# Mutating a minibinder against a MarR-type domain

The surface this binder covers combines short strands, neighboring helices and loops near both ends of the target chain, mixing hydrophobic and charged side chains. It belongs to an HTH MarR-type domain-containing protein from Actinomycetes. The binder, an 83-residue miniprotein, meets it mainly through helices 1 and 3.

Target sequence: MASKKMGVSTTGDWDTWLRFFATGLAASARDTEARLLELLAVQTRSKERIRQARLRADNAMRLVDFALDRPIFTVRQVERALEVTCPRANSLVRQLVDLGILRQFDEGSCSREFAAPDVVAVLLRP

Starting binder: SELDEKINELFFEGRSLSSERNRIVDSGLGDREKYERVMEAYRKLKAIREEAKGVSANLAALIQSIVEGFEMVLRQLEARINA

This is the structural model for those sequences.
């Protein structure tokens, strides 16, 4: 989060992303069921990759479940949700980025935000 | 899939542009330079919106919301420049 001077607000974009995802998932019962089945497939596939990589599975599996529920998230949110230390949260996120389960936004901008590309695709497909 | 890859490309790029805008706004630059740099990112974002229209209506709607956020910031900066 960046400091700002009085007179210019930039917080609306974050609320817009949240509102869009929350509203989109609630829009249609028929569409919602199909997308839930696709998200379960993403969950299964992601957890299988964790098993095949021989990672310590408990926290990595919990991070997959966290990423299914939150379209965009930070390491600090992972720390809080999984009740782990900052170094451990950073390591878990990096492990899942290496497996292709997570992706960092704009690596050259020092951004600390992540999403699961497969989840994004399910939510945004026509 | 190829569709999924395109959706992610535009999604991640769009989010990166809004992050860039926030960095510009929070910088020590003068308001006119902030305006010029935000306008440049805004033009890139509009190109992403047009591309998204051919890919996914849901994605295009999301990008449009970010475009509207840029327009609000540009109006605020313009008002400061003209005060």
């Amino acid at each position: 989060m960046a400091s700002k001077k009085m007179g210019v607000s930039t917080t609306g974009d974050w609320d817009t992303w949240l509102r869009f995802f929350a509203t989109g998932l609630a829009a249609s019962a028929r569409d919602t069921e199909a997308r839930l089945l696709e998200l379960l497939a993403v969950q299964t596939r992601s957890k299988e990759r964790i098993r095949q990589a021989r990672l310590r599975a408990d926290n990595a599996m919990r991070l997959v479940d966290f990423a299914l529920d939150r379209p965009i998230f930070t390491v600090r949110q992972v720390e809080r949700a999984l009740e782990v230390t900052c170094p451990r949260a950073n390591s878990l996120v990096r492990q899942l980025v290496d497996l292709g389960i997570l992706r960092q936004f704009d690596e050259g901008s020092c951004s600390r935000e992540f999403a699961a590309p497969d989840v994004v695709a399910v939510l945004l497909r026509p | 899939s190829e569709l999924d890859e395109k959706i992610n490309e535009l999604f991640f790029e769009g989010r990166s542009l809004s992050s860039e805008r926030n960095r510009i706004v929070d910088s020590g630059l003068g308001d006119r330079e902030k305006y010029e740099r935000v306008m440049e990112a805004y033009r890139k974002l509009k190109a992403i919106r047009e591309e998204a229209k051919g890919v996914s209506a849901n994605l295009a709607a999301l990008i449009q919301s970010i475009v509207e956020g840029f327009e609000m910031v540009l109006r605020q900066l313009e008002a400061r420049i003209n005060a």

All structures and changes in binding here are predicted, not measured. Each candidate carries one mutation in the working design, the best binder so far, and is set aside unless it improves on that design.

## Leu62Phe

Could Leu62Phe, in helix 3, boost affinity for the target?

Prediction: Yes, it likely boosts binding. Leucine rests against the target's Trp17, Phe20 and Leu124. Phenylalanine gives up Leu124 but keeps the aromatic residues, which its broad, flat ring may suit better. Phe62 joins the working design.

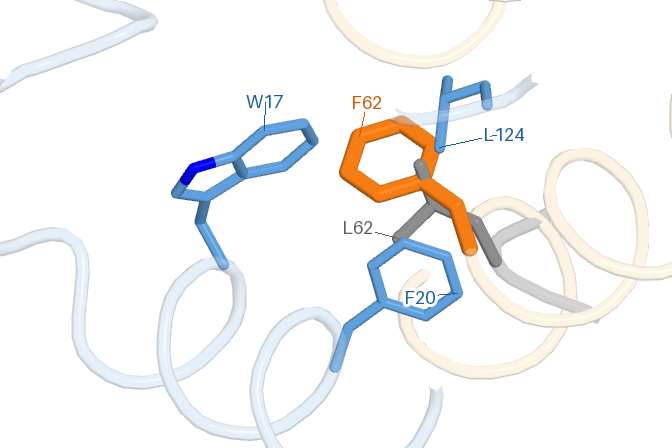
Leu62Phe beside the target's Trp17, Phe20 and Leu124, with the old side chain gray, the new one orange and target residues blue. Only one of the repeated predictions is pictured each time, with dashes for its possible hydrogen bonds; the description keeps to bonds found in a majority of the models.

## Asn22Trp

Would the binder lose grip with Asn22Trp in helix 1?

Prediction: Yes, its grip would loosen sharply. Asparagine lies against the target's Thr10, whereas tryptophan meets Val8. Elsewhere, contacts with the target's Phe20, Ile72 and Val120 are lost, suggesting that the bulky ring disturbs how the whole binder sits.

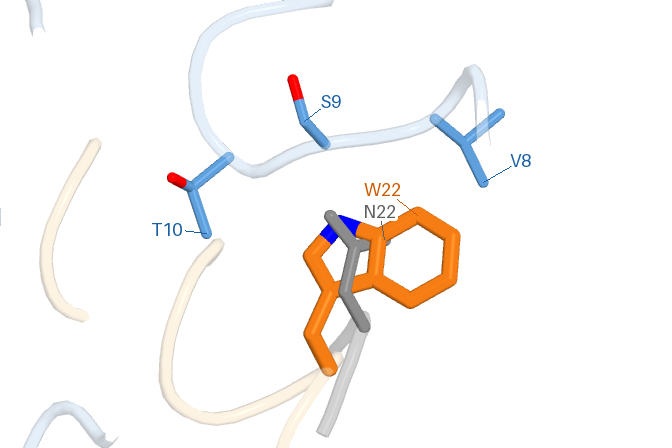
Asn22Trp with the target's Val8, Ser9 and Thr10.

## Asp26Asn

Is Asp26Asn, in helix 1, an upgrade over the working design?

Prediction: No, it's a sideways move. Aspartate has no lasting target contact, and asparagine only brushes the target's Thr10. The negative charge seems dispensable when size and polarity are preserved.

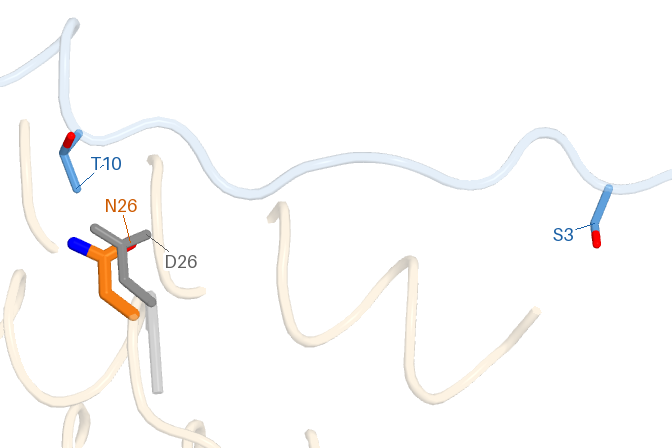
Asp26Asn with the target's Ser3 and Thr10.

## Phe12Leu

Could Phe12Leu, in helix 1, strengthen binding?

Prediction: No, it likely weakens binding greatly. The ring spans the target's Arg103, Gln104 and Phe105, while leucine reaches only Phe105. The binder's Phe11 and Phe62 also lose aromatic partners, though its Ile66 gains the target's Asp13. Leucine is probably too small to cover this stretch of loop.

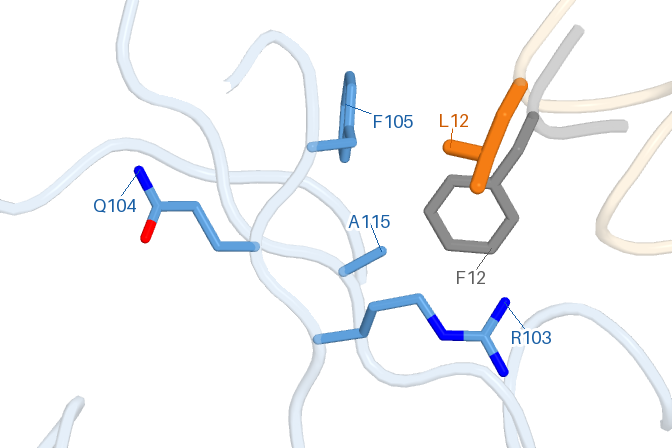
Phe12Leu with the target's Arg103, Gln104, Phe105 and Ala115.

## Asp4Tyr

If Asp4Tyr were made, early in helix 1, would the binder lose grip?

Prediction: Yes, its grip would loosen. Aspartate touches the target's Ala121 and forms a salt bridge with Arg125. Tyrosine contacts both and adds a hydrogen bond to the target's Glu38, but these gains apparently cannot replace the pairing of opposite charges.

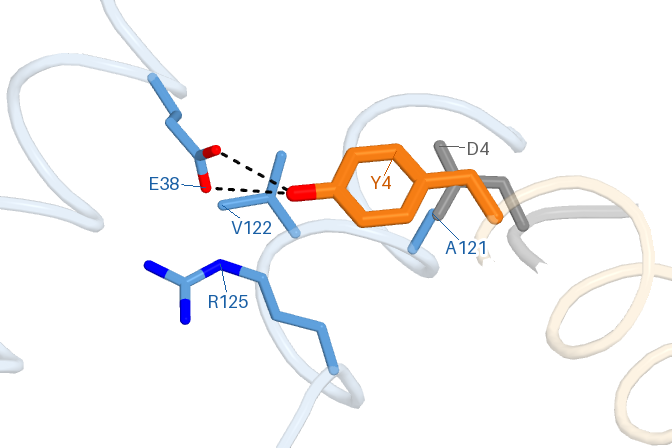
Asp4Tyr with the target's Glu38, Ala121, Val122 and Arg125.

## Asn58Trp

Does Asn58Trp, in helix 3, count as an upgrade?

Prediction: No, it's a downgrade. Asparagine leans on the target's Leu124 and hydrogen-bonds to the backbone of Arg125. Tryptophan keeps Leu124 and reaches the target's Phe20, but the hydrogen bond goes, and the binder's Phe62 loses its own contact with Phe20. The new ring may cost a polar anchor while merely displacing a neighbor.

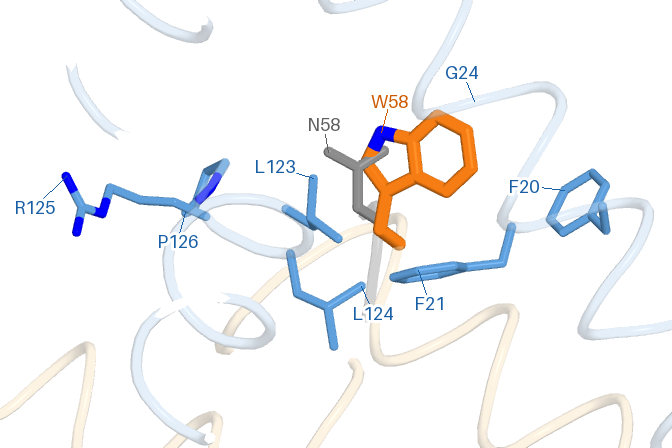
Asn58Trp with the target's Phe20, Leu124, Arg125 and nearby residues.

## Ile7Leu

Might Ile7Leu, in helix 1, raise affinity?

Prediction: No, it likely reduces binding. Both isomers sit against the target's Leu124 and Arg125, so their own contacts do not explain the drop. The binder's Leu3 does slip off the target's Pro126, hinting that the different branching alters the local fit.

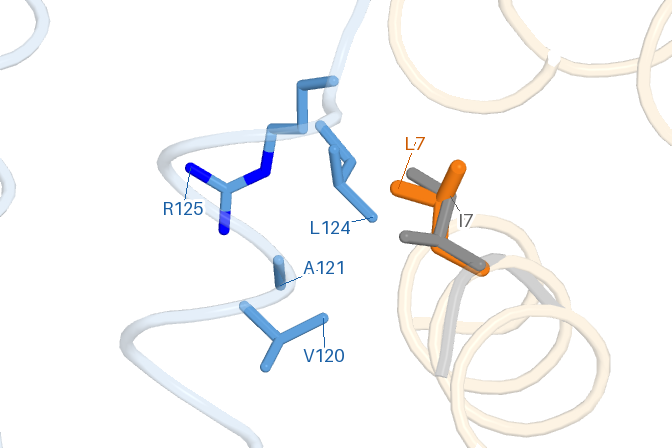
Ile7Leu with the target's Val120, Ala121, Leu124 and Arg125.

## Arg15Met

Would Arg15Met, in helix 1, loosen the binder's hold?

Prediction: No, its hold would tighten. Arginine lies across the target's Ile72 and Phe105 and forms a salt bridge with Glu113. Methionine keeps the hydrophobic contacts and drops the bridge, so a flexible, uncharged chain may suit this greasy patch better.

Nearby, the binder's Phe12 gains the target's Pro117 and its Ser19 gains Asp106, while its Asn8 and Phe11 lose Val120 and Phe105, respectively. Met15 joins Phe62 in the working design.

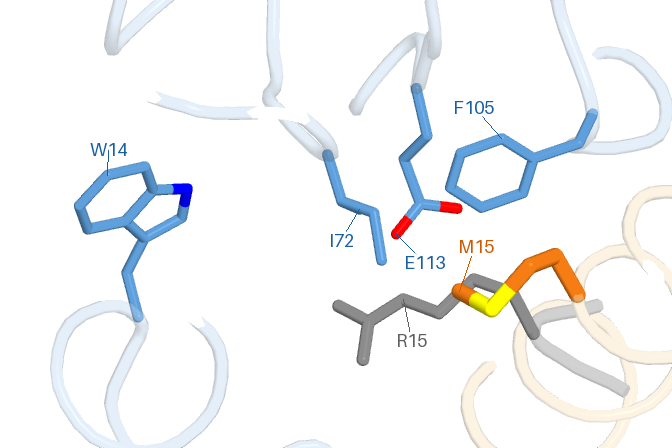
Arg15Met with the target's Trp14, Ile72, Phe105 and Glu113.

## Gly69Ala

Is Gly69Ala, in helix 3, a step up for binding?

Prediction: No, it's a step sideways. Neither residue makes consistent contact with the target. Alanine generally favors helices more than glycine does, but that brings no evident benefit here.

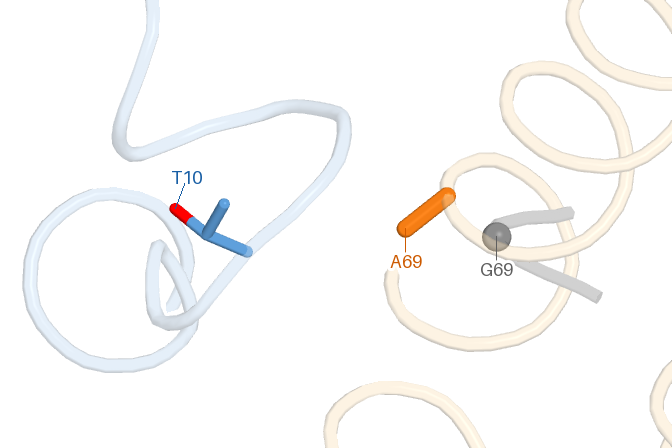
Gly69Ala with the target's Thr10.

## Leu3Ala

Could Leu3Ala, at the start of helix 1, boost binding?

Prediction: No, binding likely stays level. Leucine touches the target's Pro126, and the shorter alanine does not. This peripheral contact appears to contribute little, so its loss alone is unlikely to explain the Ile7Leu result.

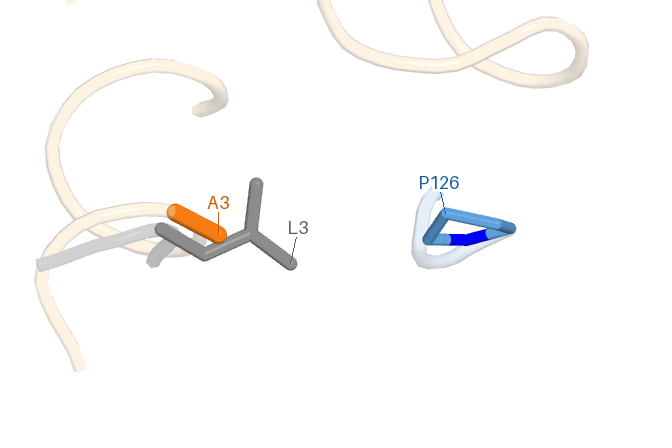
Leu3Ala with the target's Pro126.

## Asn58Gln

Would a variant with Asn58Gln in helix 3 lose grip?

Prediction: No, its grip would stay about the same. Glutamine retains the contact with the target's Leu124 and the hydrogen bond to the Arg125 backbone, and also reaches Pro126. Set beside Asn58Trp, this suggests that the amide matters more than its exact reach.

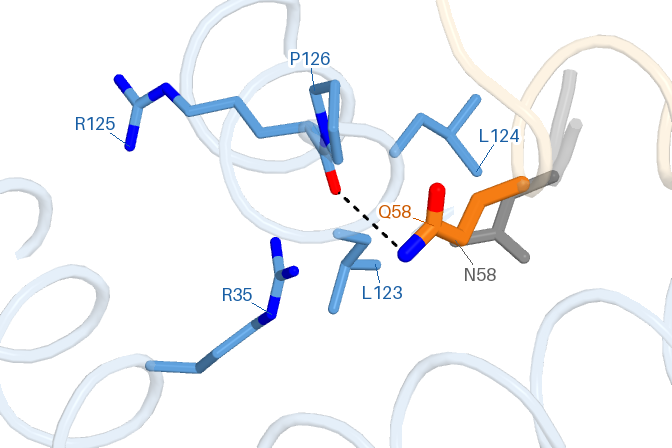
Asn58Gln with the target's Leu124, Arg125, Pro126 and nearby residues.

## Phe11Tyr

Is Phe11Tyr, in helix 1, an upgrade on the working design?

Prediction: No, it's a major downgrade. Phenylalanine nestles among the target's Ile72, Val120 and Leu124. Tyrosine trades Ile72 for Trp17, and the binder shifts position, making new contacts with the target's Asp13, Thr16 and Asp106. The added hydroxyl probably finds neither room nor a good partner in this hydrophobic pocket.

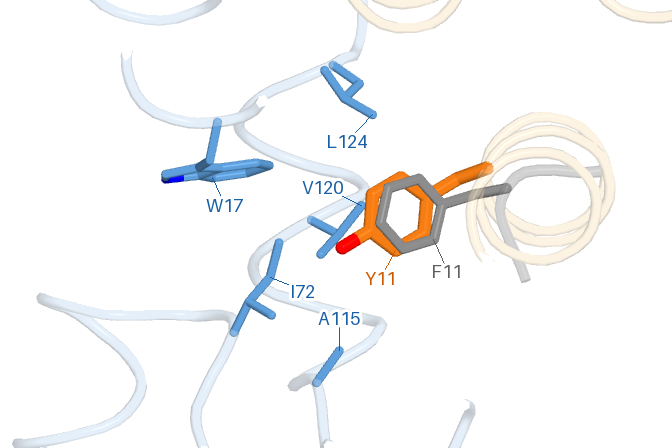
Phe11Tyr with the target's Trp17, Ile72, Ala115, Val120 and Leu124.

## Arg21His

Could Arg21His, in helix 1, improve affinity?

Prediction: No, affinity likely holds steady. Arginine pairs with the target's Asp13 in the starting model, but has no stable partner in the working design. Histidine finds none either, which may be why the shorter, mostly neutral side chain is tolerated.

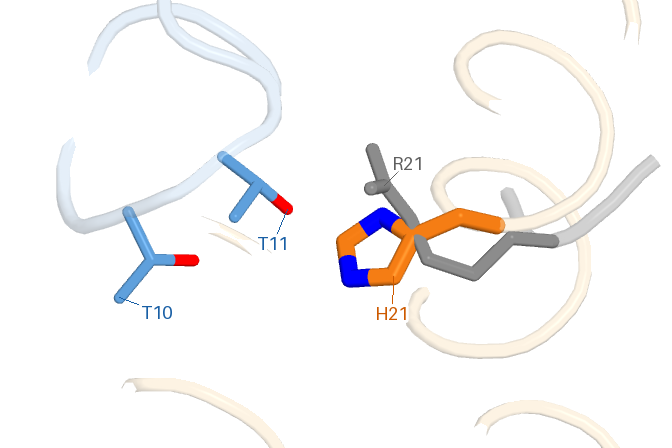
Arg21His with the target's Thr10 and Thr11.

## Leu59Ile

With Leu59Ile in helix 3, would the binder's grip slacken?

Prediction: No, its grip would hardly change. Both side chains only graze the target's Leu124, so their branching seems unimportant. The binder's Ser16 loses a hydrogen bond to the backbone of the target's Phe105, at no apparent cost.

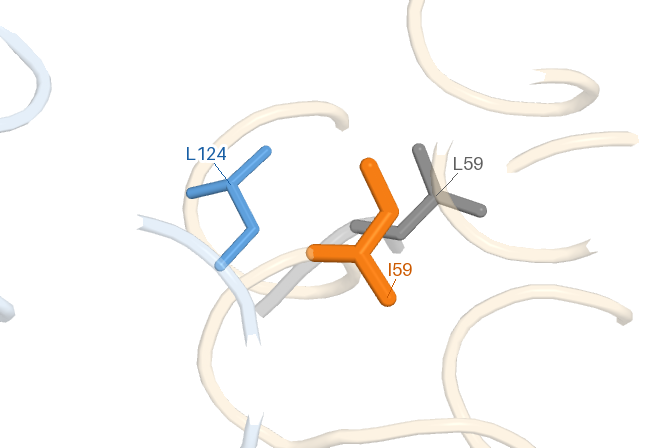
Leu59Ile with the target's Leu124.

## Leu59Tyr

Is Leu59Tyr, at the same position, an upgrade?

Prediction: No, it's a downgrade. Tyrosine turns leucine's glancing touch on the target's Leu124 into full contact, and helix 1 gains contacts with the target's Val8 and Thr10. These additions do not explain the decline, though the ring may be too bulky where leucine and isoleucine both fit.

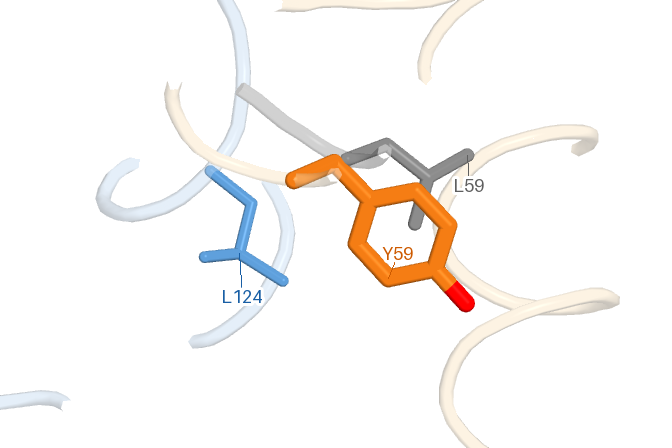
Leu59Tyr with the target's Leu124.

## Asp26Leu

Could Asp26Leu, in helix 1, strengthen the interaction?

Prediction: No, it likely weakens it severely. Aspartate only skims the target's Ser3, yet the leucine variant yields no reliable bound arrangement, so contacts offer no explanation. Since asparagine is tolerated, this position may need a polar residue.

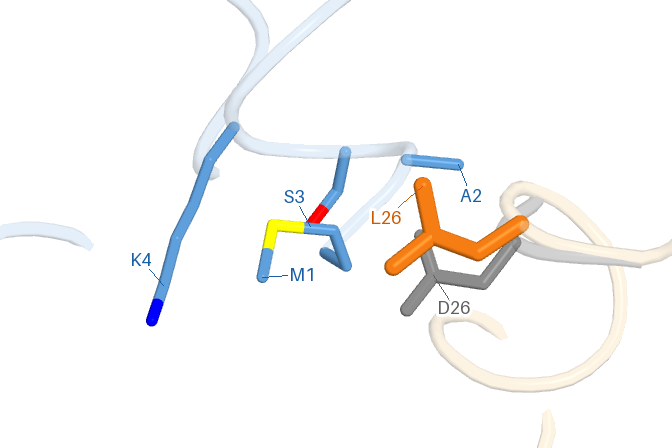
Asp26Leu, with the variant laid onto the earlier design's pose, beside the target's Met1, Ala2, Ser3 and Lys4.

## Met15Phe

If Met15Phe were made in helix 1, would the binder lose its hold?

Prediction: Yes, its hold would loosen greatly. Methionine bridges the target's Ile72 and Phe105, while phenylalanine keeps Ile72 but exchanges Phe105 for Asp13. The binder shifts, and its Phe12 leaves the target's Pro117. Arginine and methionine can both bend to fit this site, and a rigid ring probably cannot.

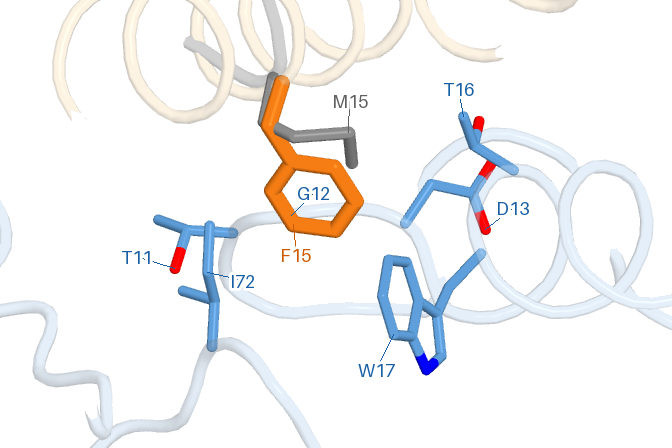
Met15Phe, with the old binder laid onto the new pose, beside the target's Asp13, Trp17, Ile72 and nearby residues.

## Ser56Asn

Is Ser56Asn, in the loop before helix 3, a step up?

Prediction: No, it's a long step down. Serine hydrogen-bonds to the backbone of the target's Leu124 and touches Pro126. Asparagine keeps only Pro126, and the binder's Asn58 picks up the bond to Leu124. Serine's short hydroxyl-bearing side chain seems to fit here in a way the longer amide cannot.

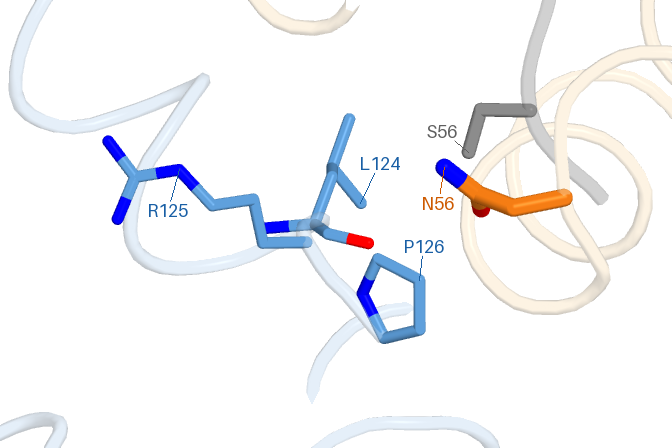
Ser56Asn with the target's Leu124, Arg125 and Pro126.

## Ser16Val

Might Ser16Val, in helix 1, boost affinity?

Prediction: No, affinity likely stays level. Serine hydrogen-bonds to the backbone of the target's Phe105, whereas valine packs against that residue. The hydrophobic contact may offset the lost bond, or neither may matter much.

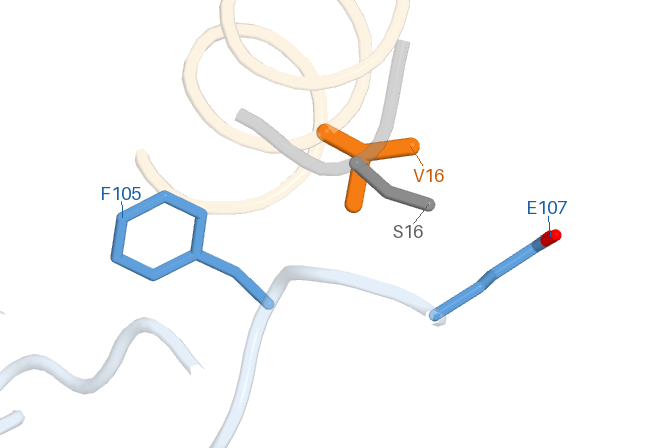
Ser16Val with the target's Phe105 and Glu107.

## What this target wants from a binder

The best design carries Leu62Phe and Arg15Met. It is predicted to bind far better than the starting binder, and its interface is modelled with confidence.

Final binder: SELDEKINELFFEGMSLSSERNRIVDSGLGDREKYERVMEAYRKLKAIREEAKGVSANLAAFIQSIVEGFEMVLRQLEARINA

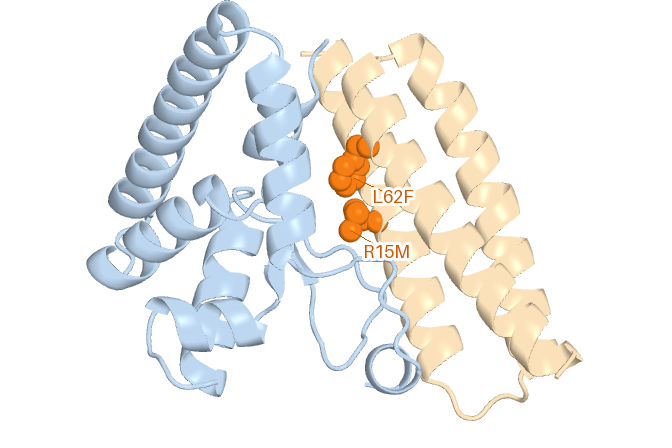
The final complex, with the target pale blue, the binder pale orange and the side chains that differ from the start as orange spheres.

The predictions favor a closely fitted hydrophobic center. On the binder, that means phenylalanine at 11 against the target's Ile72, Val120 and Leu124, phenylalanine at 12 over Arg103 and Phe105, and flexible methionine at 15 across Ile72 and Phe105. They also favor phenylalanine at 62 against the target's Trp17, and isoleucine at 7 beside Leu124.

Around the target's C-terminus, they favor small polar partners: the binder's Asp4 for the charge of Arg125, its Ser56 for the Leu124 backbone, and asparagine or glutamine at 58 for the Arg125 backbone. Binder positions 3, 16, 21 and 69 tolerate the substitutions tried.

The predictions argue against large rings at binder positions 4, 15, 22, 58 and 59, a hydroxyl on the ring at 11, a longer side chain at 56, and leucine at 7, 12 or 26. Across these models, shape and matching chemistry appear to count for more than added contact.